# Reading a Binder Against the Pyruvate/Ketoisovalerate Oxidoreductase Catalytic Domain

What makes one small protein a better partner for this target than another? The target is a pyruvate/ketoisovalerate oxidoreductase catalytic domain-containing protein, and the binder is a minibinder of 82 residues.

Target sequence: MNIRFTGFGGQGIILSGVIYGWAAILDNKNAIQTQSYGSSARGGACKCDVIIQDSYIYELVPSGNDILVAFSQPAFEKYKKSLIKNGLLFYDSDLVNIDKFDAESYSISATDIAFKEFGQKLFANIIMLGFLNAKTSIINPEAIEESIRHYVPSKFADTNIKAFKLGMKLN

Starting binder: MKVSAESTKPIKEVEVDDDGEITIKFGDGSEVKVRVKKNKLKVDVKNIKGVKLLKIDIELDDDDDDDDDDDNYWDINLFFKN

Structure prediction before any mutation:
Amino acid sequence: MNIRFTGFGGQGIILSGVIYGWAAILDNKNAIQTQSYGSSARGGACKCDVIIQDSYIYELVPSGNDILVAFSQPAFEKYKKSLIKNGLLFYDSDLVNIDKFDAESYSISATDIAFKEFGQKLFANIIMLGFLNAKTSIINPEAIEESIRHYVPSKFADTNIKAFKLGMKLN
Amino acid sequence: MKVSAESTKPIKEVEVDDDGEITIKFGDGSEVKVRVKKNKLKVDVKNIKGVKLLKIDIELDDDDDDDDDDDNYWDINLFFKN
């Protein structure tokens, strides 16, 4: 399973990836999380890839993403071609308009929900992670909650777990 | 190429060959090979035990070409279910 989180820097794209990757080993899977950028990567689209599988990872030839997550219009436009045929698109409907993009897609108002429920937009990425995992069942939710406690500062851990659980309940 | 690596298990050796393939060796004979070429990541794992996390940071050399389509900086986390 190859997942790409995309958006702007500061939207927690990389944090979503490391949380999901660590959750994979807590759920008895292997994972690779990567981020990469060029010399002039400021202010542009950001991406983070997570690969989760049951076997040892012997060779990763990126054939495209099974799942693409989009948190900004520029990131969606830049990375939408990386989604494989029959891949799943997840996007924040507050920030992204997919128009005539031909893919199975799921959306939530993650930014608006983060503001209304938690007072800060920075929880939108964790809400989306909950929504994505509930739709796909890639990782056991308890493993993701434990991973959140591992990576998120302790004073924000309970709030991020509430955000994750809220995301799992959305349609 | 500049490479740094950090692991939950002590690393014995980090090698980089002429083709830019990185080999990370552990004291028990286990290995991880990593290569980045044309924005593609390849990872090959040999007999990994007792490693939960291997972090690799790569700064690729700039070519003199003005075409910067390829990413020069790669941060990689390898998570193993050992």
């Amino acid at each position: 399973m190859n997942i790409r989180f995309t958006g702007f820097g500061g939207q927690g794209i990389i944090l979503s990836g490391v949380i999901y990757g660590w959750a994979a080993i807590l759920d008895n899977k292997n994972a690779i999380q990567t981020q990469s950028y060029g010399s002039s990567a400021r202010g542009g689209a950001c991406k983070c890839d997570v690969i989760i599988q049951d076997s040892y990872i012997y060779e990763l030839v990126p054939s495209g993403n099974d799942i693409l997550v989009a948190f900004s219009q520029p990131a969606f436009e830049k990375y939408k071609k990386s989604l494989i045929k029959n891949g799943l698109l997840f996007y924040d409907s507050d920030l992204v308009n997919i128009d005539k993009f031909d893919a199975e897609s799921y959306s939530i108002s993650a930014t608006d929900i983060a503001f209304k429920e938690f007072g800060q937009k920075l929880f939108a990425n964790i809400i989306m992670l909950g929504f994505l995992n509930a739709k796909t069942s890639i990782i056991n939710p308890e493993a993701i909650e434990e991973s959140i406690r591992h990576y998120v500062p302790s004073k924000f851990a309970d709030t991020n777990i509430k955000a994750f659980k809220l995301g799992m309940k959305l349609n | 190429m500049k490479v740094s690596a950090e692991s939950t298990k002590p690393i014995k050796e980090v090698e980089v060959d002429d083709d830019g393939e990185i080999t990370i060796k552990f004291g028990d004979g286990s290995e991880v090979k990593v290569r980045v070429k044309k924005n593609k990541l390849k990872v090959d794992v040999k007999n990994i035990k007792g490693v939960k996390l291997l972090k690799i940071d790569i700064e690729l050399d700039d070519d003199d070409d003005d075409d910067d389509d390829d990413d020069n900086y790669w941060d990689i986390n390898l998570f193993f279910k050992n």

Every structure here, and every verdict on binding, is computed by prediction from the modelled interface; nothing has been measured.

## The site: an exposed strand and its surroundings

Where does the binder sit? Its last strand, N72 to F79, lines up with the target strand running from N30 to Y37. Binder residues N72, Y73, D75, N77 and F79 pair backbone to backbone with target residues Y37, Q35, Q33 and A31.

Around that core, binder F79 rests on the target's G21, W22 and A31, while Y73 covers Y37 and G38. Binder D71 hydrogen-bonds with S36 and the backbone of G38, and forms a salt bridge with K47. V43 and L78 meet I32, K52 lies on W22, and K81 sits by N28, K29 and N30. Which of these can change?

## The pairing strand and its aromatic side chains

Does I48F/N72L/F79Y do anything to binding at all? Yes, it is predicted to weaken it, so the starting design remains the running best. Binder F48 gains a backbone hydrogen bond to target Y56, but L72 gives up N72's bond to S39. Y79 keeps F79's contacts and adds I25. Perhaps tyrosine's hydroxyl is too polar for this greasy patch, though three mutations arrived together.

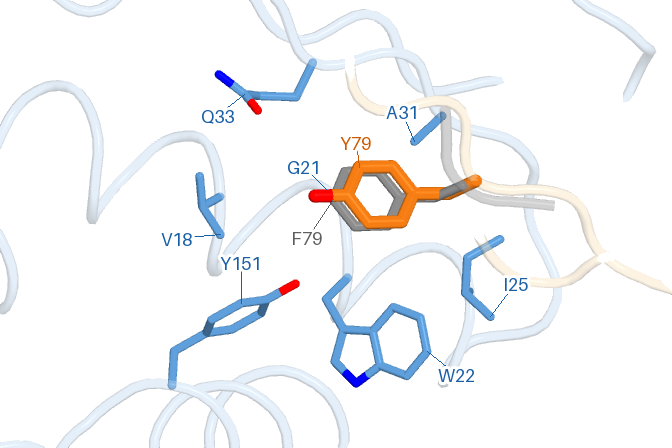
F79Y with the old side chain in gray, the new one in orange and target residues including G21, W22, I25 and A31 in blue. In every panel, a dashed line is a polar contact in that particular model; the text follows the consensus of the predictions, so the two can differ.

What is the expected effect of K40F/V43Y/Y73S on binding? It is expected to diminish binding severely, and the starting design stays in place. Binder Y43 still meets target I32, and F40 merely grazes V61 where K40 grazed P62. S73 keeps the backbone pairing with Y37 but no longer covers G38. The bonds from D71 to G38's backbone and from N72 to S39 disappear too. Serine may simply be too small to replace tyrosine's broad ring.

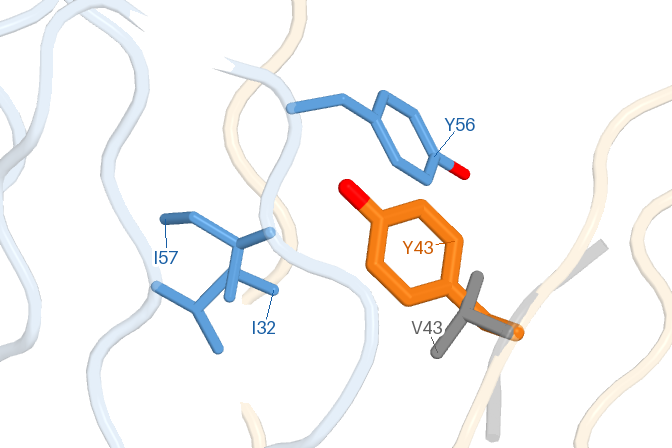
V43Y near target residues I32, Y56 and I57, with the old binder laid onto the new pose.

Judge D71H/F79D/F80W: does binding to the target drop? Yes, by a wide margin in the prediction, and the running best is unchanged. D71 had its polar contacts with target S36, G38 and K47, F79 its hydrophobic ones, and F80 a light touch on I25 and N30. The model finds no trustworthy placement for the variant, so new contacts cannot be read. A likely contributor is F79D, which would put a negative charge where an oily ring met W22 and A31.

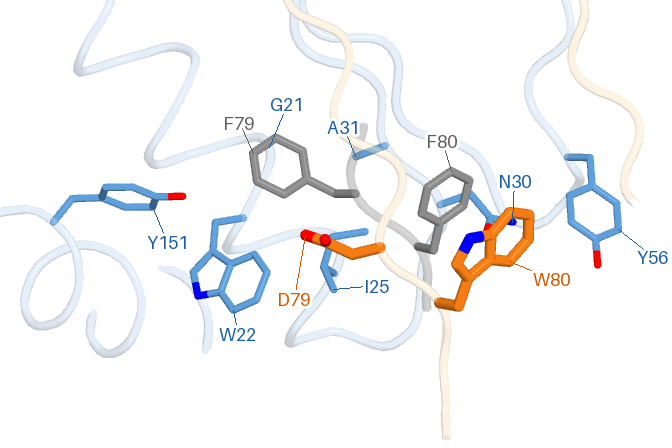
F79D and F80W, drawn with target residues including W22, I25, N30 and Y56.

Does Y73V/F80G strengthen the binding of the binder to the target? No, the modelled binding gets much weaker, and the starting design still leads. Binder V73 retains the backbone pairing and contact with target Y37, but loses G38. G80 keeps only a faint touch on I25. K42 gains contact with V61, while N72 loses its bond to S39. Both mutations remove an aromatic ring, which may cost useful surface; the pair cannot be separated.

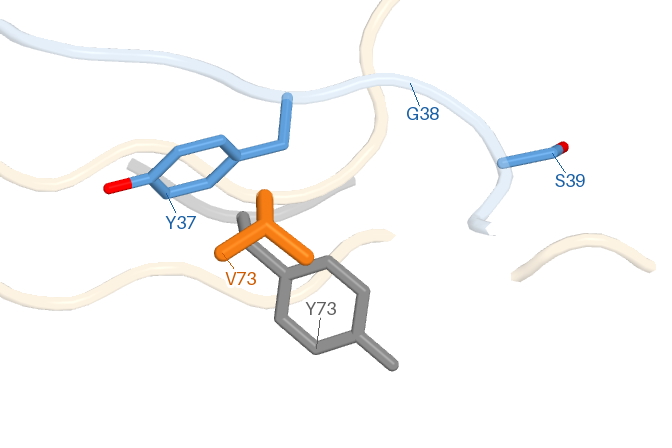
Y73V beside target residues Y37, G38 and S39.

## The acidic corner and the neighbouring strand

Is K40L/D44E/F80R worth pursuing for binding? No, it is predicted to bind worse, and the starting design holds its place. Binder L40 lightly meets target V61 and P62, E44 sits near Y58 and E59, and R80 now lies against Y56. V43 and V45 gain backbone pairing with L60 and Y58, and F79 reaches Q33. Against that, D71 loses its salt bridge with K47. That lost attraction between charges may matter, but the contacts do not settle the question.

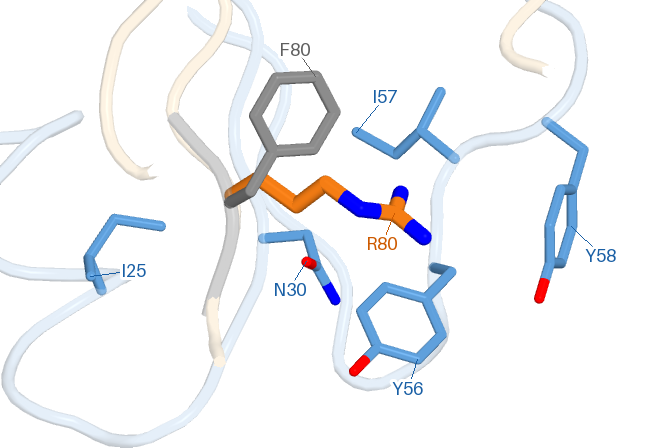
F80R with target residues I25, N30, Y56, I57 and Y58.

Does D71S/N72G/F79H do anything to binding? Yes, it weakens it greatly in the prediction, leaving the running best as it was. The three original residues supplied charge pairing with target K47, a hydrogen bond to S39 and a hydrophobic cover over G21, W22 and A31. No reliable pose emerges for the variant, so we cannot trace what replaces them. Histidine's greater polarity may suit the hydrophobic patch poorly, but S71 and G72 could share the blame.

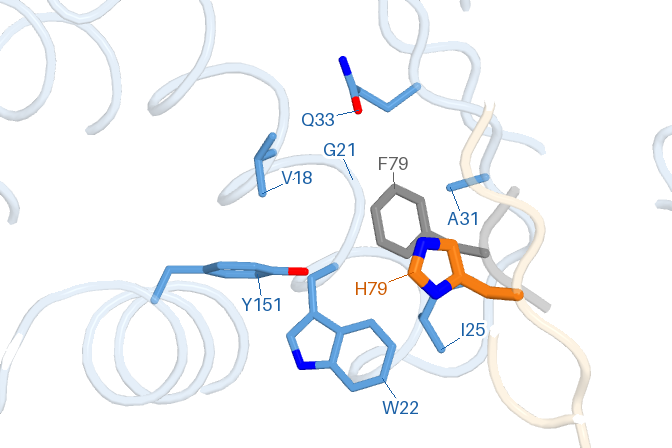
F79H among target residues including V18, G21, W22, I25 and A31.

What should we expect of V43A/D71K? Binding is expected to diminish sharply, and the starting design is kept. Binder A43 leaves target I32 for L60 and pairs with Y58's backbone. K71 only skims Y37 and G38, losing D71's hydrogen bonds and salt bridge. W74, L78 and F79 pick up V61, L60 and I32, but N72 loses S39. A plausible reason is charge: lysine would repel the target's K47, which aspartate attracted.

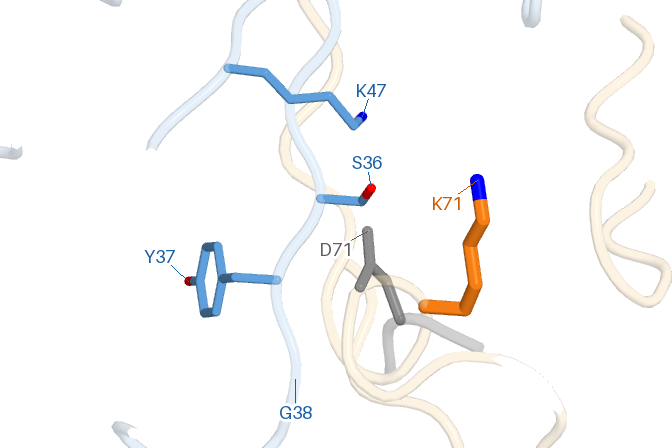
D71K near target residues S36, Y37, G38 and K47.

Judge K40E/D71P/L78F: does binding drop? Yes, the model predicts a drop, so the running best does not move. Binder P71 still covers target S36 and Y37, but D71's hydrogen bonds and salt bridge are gone. F78 keeps I32 and adds L60; V43 exchanges I32 for L60; W74 reaches V61; and D68 forms a salt bridge with K78. E40 has no steady contact. Proline's lack of charge may hurt beside K47, though the gains elsewhere blur the explanation.

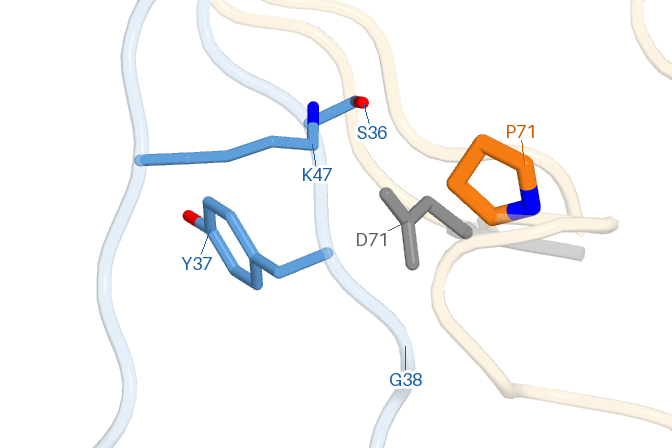
D71P near target residues S36, Y37, G38 and K47.

Does K52V/D71F strengthen binding? No, the predicted binding gets weaker, and the starting design remains ahead. Binder F71 covers more of the target, touching S36, Y37, K47 and Y79, but it cannot make D71's salt bridge. V52 loses K52's contact with W22. V43 and V45 gain backbone pairing with L60 and Y58, while D44 comes close to like-charged E59. One reading is that extra hydrophobic surface does not repay the lost charge pairing.

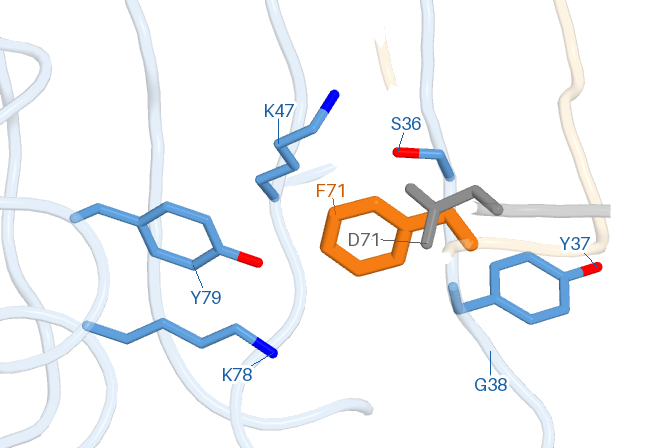
D71F with target residues S36, Y37, G38, K47, K78 and Y79.

## The strand's far end and the loops beside it

Is D44P/F79W worth pursuing? No, it is predicted to bind far worse, and nothing is carried forward. Binder W79 spreads across target G21, W22, I25, A31, I32 and Q33, more than F79 did, yet the backbone pairing with A31 is gone. V43 also leaves I32, while P44 still only brushes Y58. The larger tryptophan may fit at the strand's expense, but D44P could contribute.

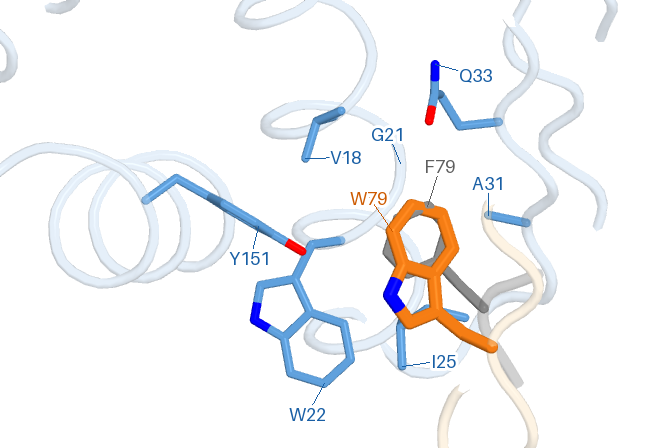
F79W among target residues including G21, W22, I25, A31 and Q33.

Does K40G/F80T do anything to binding at all? Not really; the prediction is about neutral, and the starting design stays the running best. Binder K40 had only grazed target P62, and G40 has no steady contact. T80 keeps F80's light touch on I25 and N30, while I76 gains contact with I32. With so little contact at either position to begin with, a small effect is reasonable.

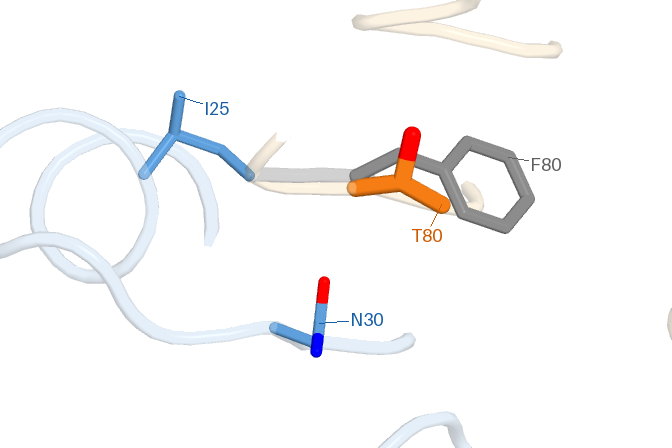
F80T beside target residues I25 and N30.

What is the expected effect of N72A/L78E? It is expected to diminish binding strongly, and the running best stands. N72 had bonded with target S39 and L78 had rested on I32. The variant has no dependable pose, so its contacts remain unknown. Glutamate would bring a charge to hydrophobic I32, a plausible cost, though N72A is not cleared.

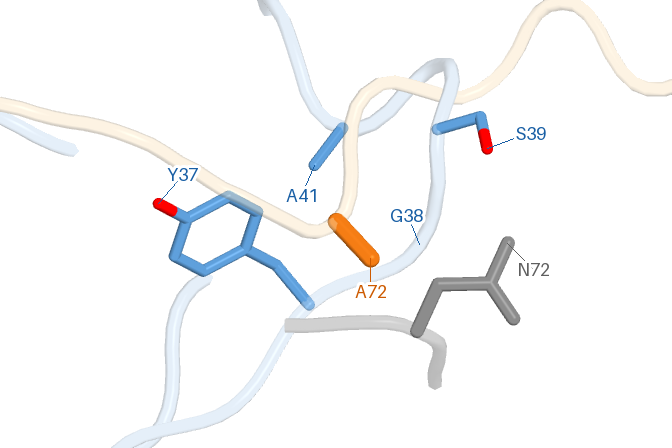
N72A, laid onto the earlier design's pose, with target residues Y37, G38, S39 and A41.

Judge L41Y/K81E: does binding hold up? No, it is predicted to drop, so the starting design is still the one to beat. Binder Y41 settles on target T34 and L60, where L41 had made several loose contacts. E81 keeps N28, K29 and the backbone hydrogen bond to N30, but loses K81's side-chain bond to D54's backbone. N72 loses S39 as well. Glutamate's negative charge may be unwelcome near D54; the two mutations remain entangled.

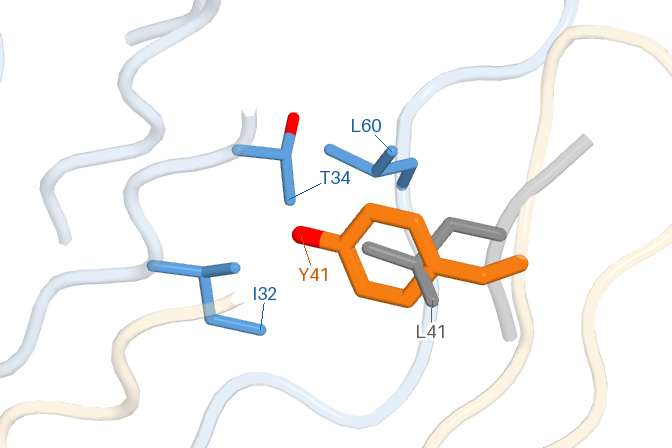
L41Y near target residues I32, T34 and L60.

## The strand's edges and the tyrosine flank

Does L41Q/N72R/D75T strengthen binding? Yes, the prediction says it does, and this variant becomes the running best. Binder Q41 rests on target V61. R72 keeps the pairing with Y37 and trades S39's hydrogen bond for contact with G38. T75 keeps its pairing with Q35 but not the side-chain bond. V36 and V43 gain L60, and D69 pairs with G38's backbone, even as D71 loses S36 and Y37. Arginine's longer side chain may offer more surface to G38, but the credit is shared.

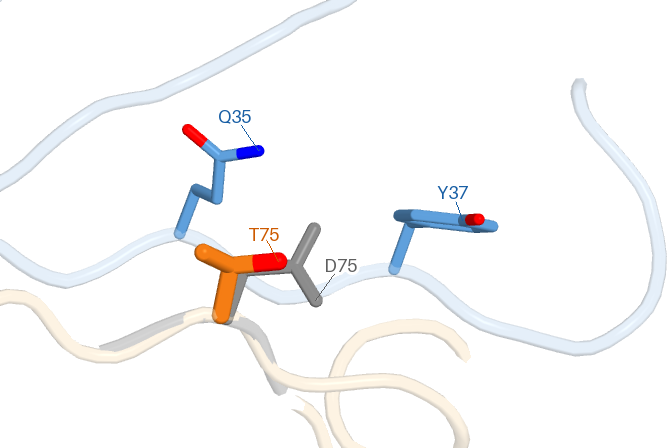
D75T beside target residues Q35 and Y37.

Is V45I/K81A, built on that design, worth pursuing? Yes, it is predicted to bind better still, and both mutations are carried forward. Binder V45 had no steady contact; I45 reaches target Y56 and Y58. A81 keeps N28, K29 and the backbone bond to N30 while giving up K81's bond to D54's backbone. V43 gains Y58, and N82 bonds with Y56. Isoleucine's extra bulk probably helps it meet the two tyrosines, though K81A may also contribute.

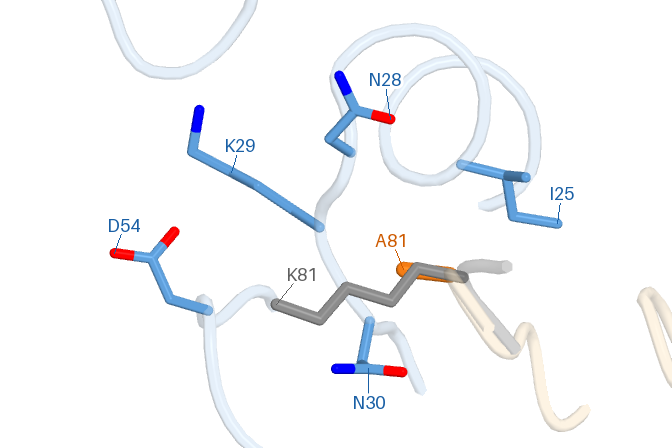
K81A near target residues I25, N28, K29, N30 and D54.

Does D44M/F79W do anything to this newer design? Yes, it is predicted to weaken binding greatly, and the running best is retained. Binder W79 holds target G21, W22 and I25 and gains Q33, but loses both its contact and its backbone pairing with A31. V36, Q41 and V43 lose L60, V61 and Y58 respectively, and M44 loses D44's faint touch on Y58. Tryptophan's size is again a possible problem, now beside a different partner mutation.

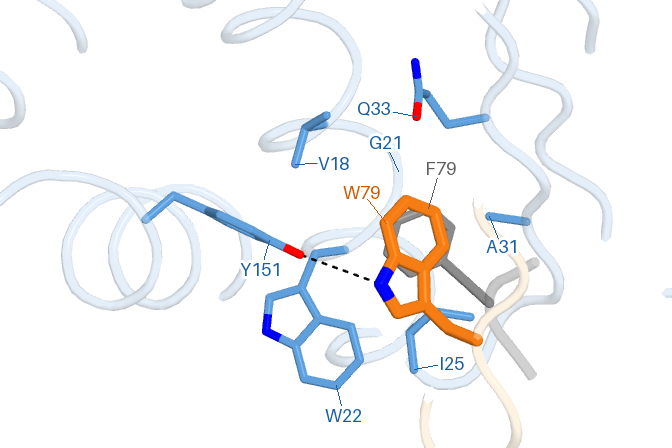
F79W in the newer design, among target residues including G21, W22, I25, A31 and Q33.

What is the expected effect of S30Q/D44R/I48T? It is expected to diminish binding by a large amount, and the running best is untouched. Binder position 30 has no steady target contact before or after, and R44 loses D44's light touch on Y58. T48 only grazes Y56, where I48 sat firmly. I45 loses Y58, while F80 and N82 lose Y56. Threonine, smaller and more polar, may give Y56 too little hydrophobic surface, but D44R could also matter.

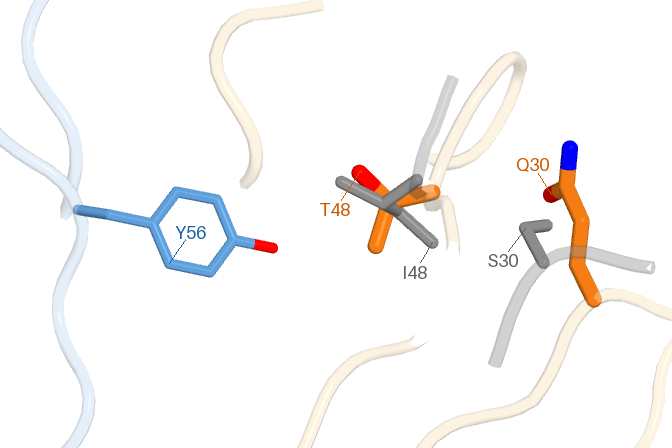
I48T and S30Q, with target residue Y56.

The overall best is therefore the starting design carrying L41Q/V45I/N72R/D75T/K81A.

Final binder: MKVSAESTKPIKEVEVDDDGEITIKFGDGSEVKVRVKKNKQKVDIKNIKGVKLLKIDIELDDDDDDDDDDDRYWTINLFFAN

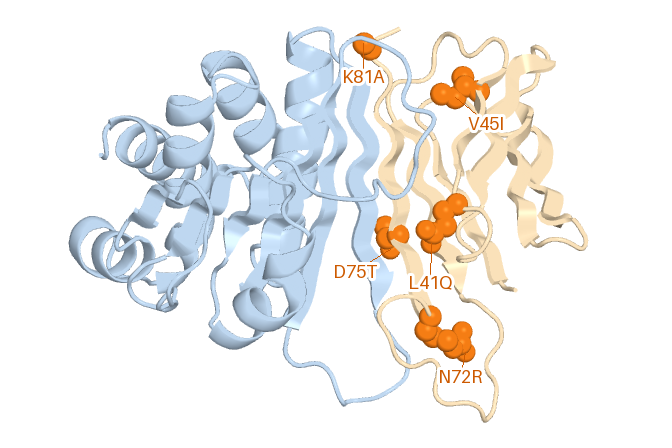
The whole final complex, with the target in pale blue, the binder in pale orange and the side chains that differ from the start as orange spheres.

## What this target wants from a binder

What do the predictions favor? First, a strand that pairs with target residues A31 to Y37. At its ends, keep binder F79 against G21, W22, I25 and A31: tyrosine, tryptophan, histidine and aspartate all appear in weaker variants, always with company. Keep Y73's aromatic ring over Y37 and G38, since serine and valine both accompany large losses.

Next, favor hydrophobic side chains at binder 43, 45, 48 and 78, facing I32, L60, Y56 and Y58. Size still matters: V43 outlasts both alanine and tyrosine, and a charge at 78 looks risky.

Near target K47 and K78, acidic residues look sensible. Every replacement of D71 falls in a weaker variant, but the final model places D70, not D71, in the main contacts there, so the exact position remains uncertain.

Where is there room? Arginine at 72, threonine at 75, glutamine at 41 and alanine at 81 all sit in the best design, although none was tested alone. Position 40 and position 80 tolerate glycine and threonine together. The advice, then, is to protect the strand and its aromatic anchors, and explore the edges.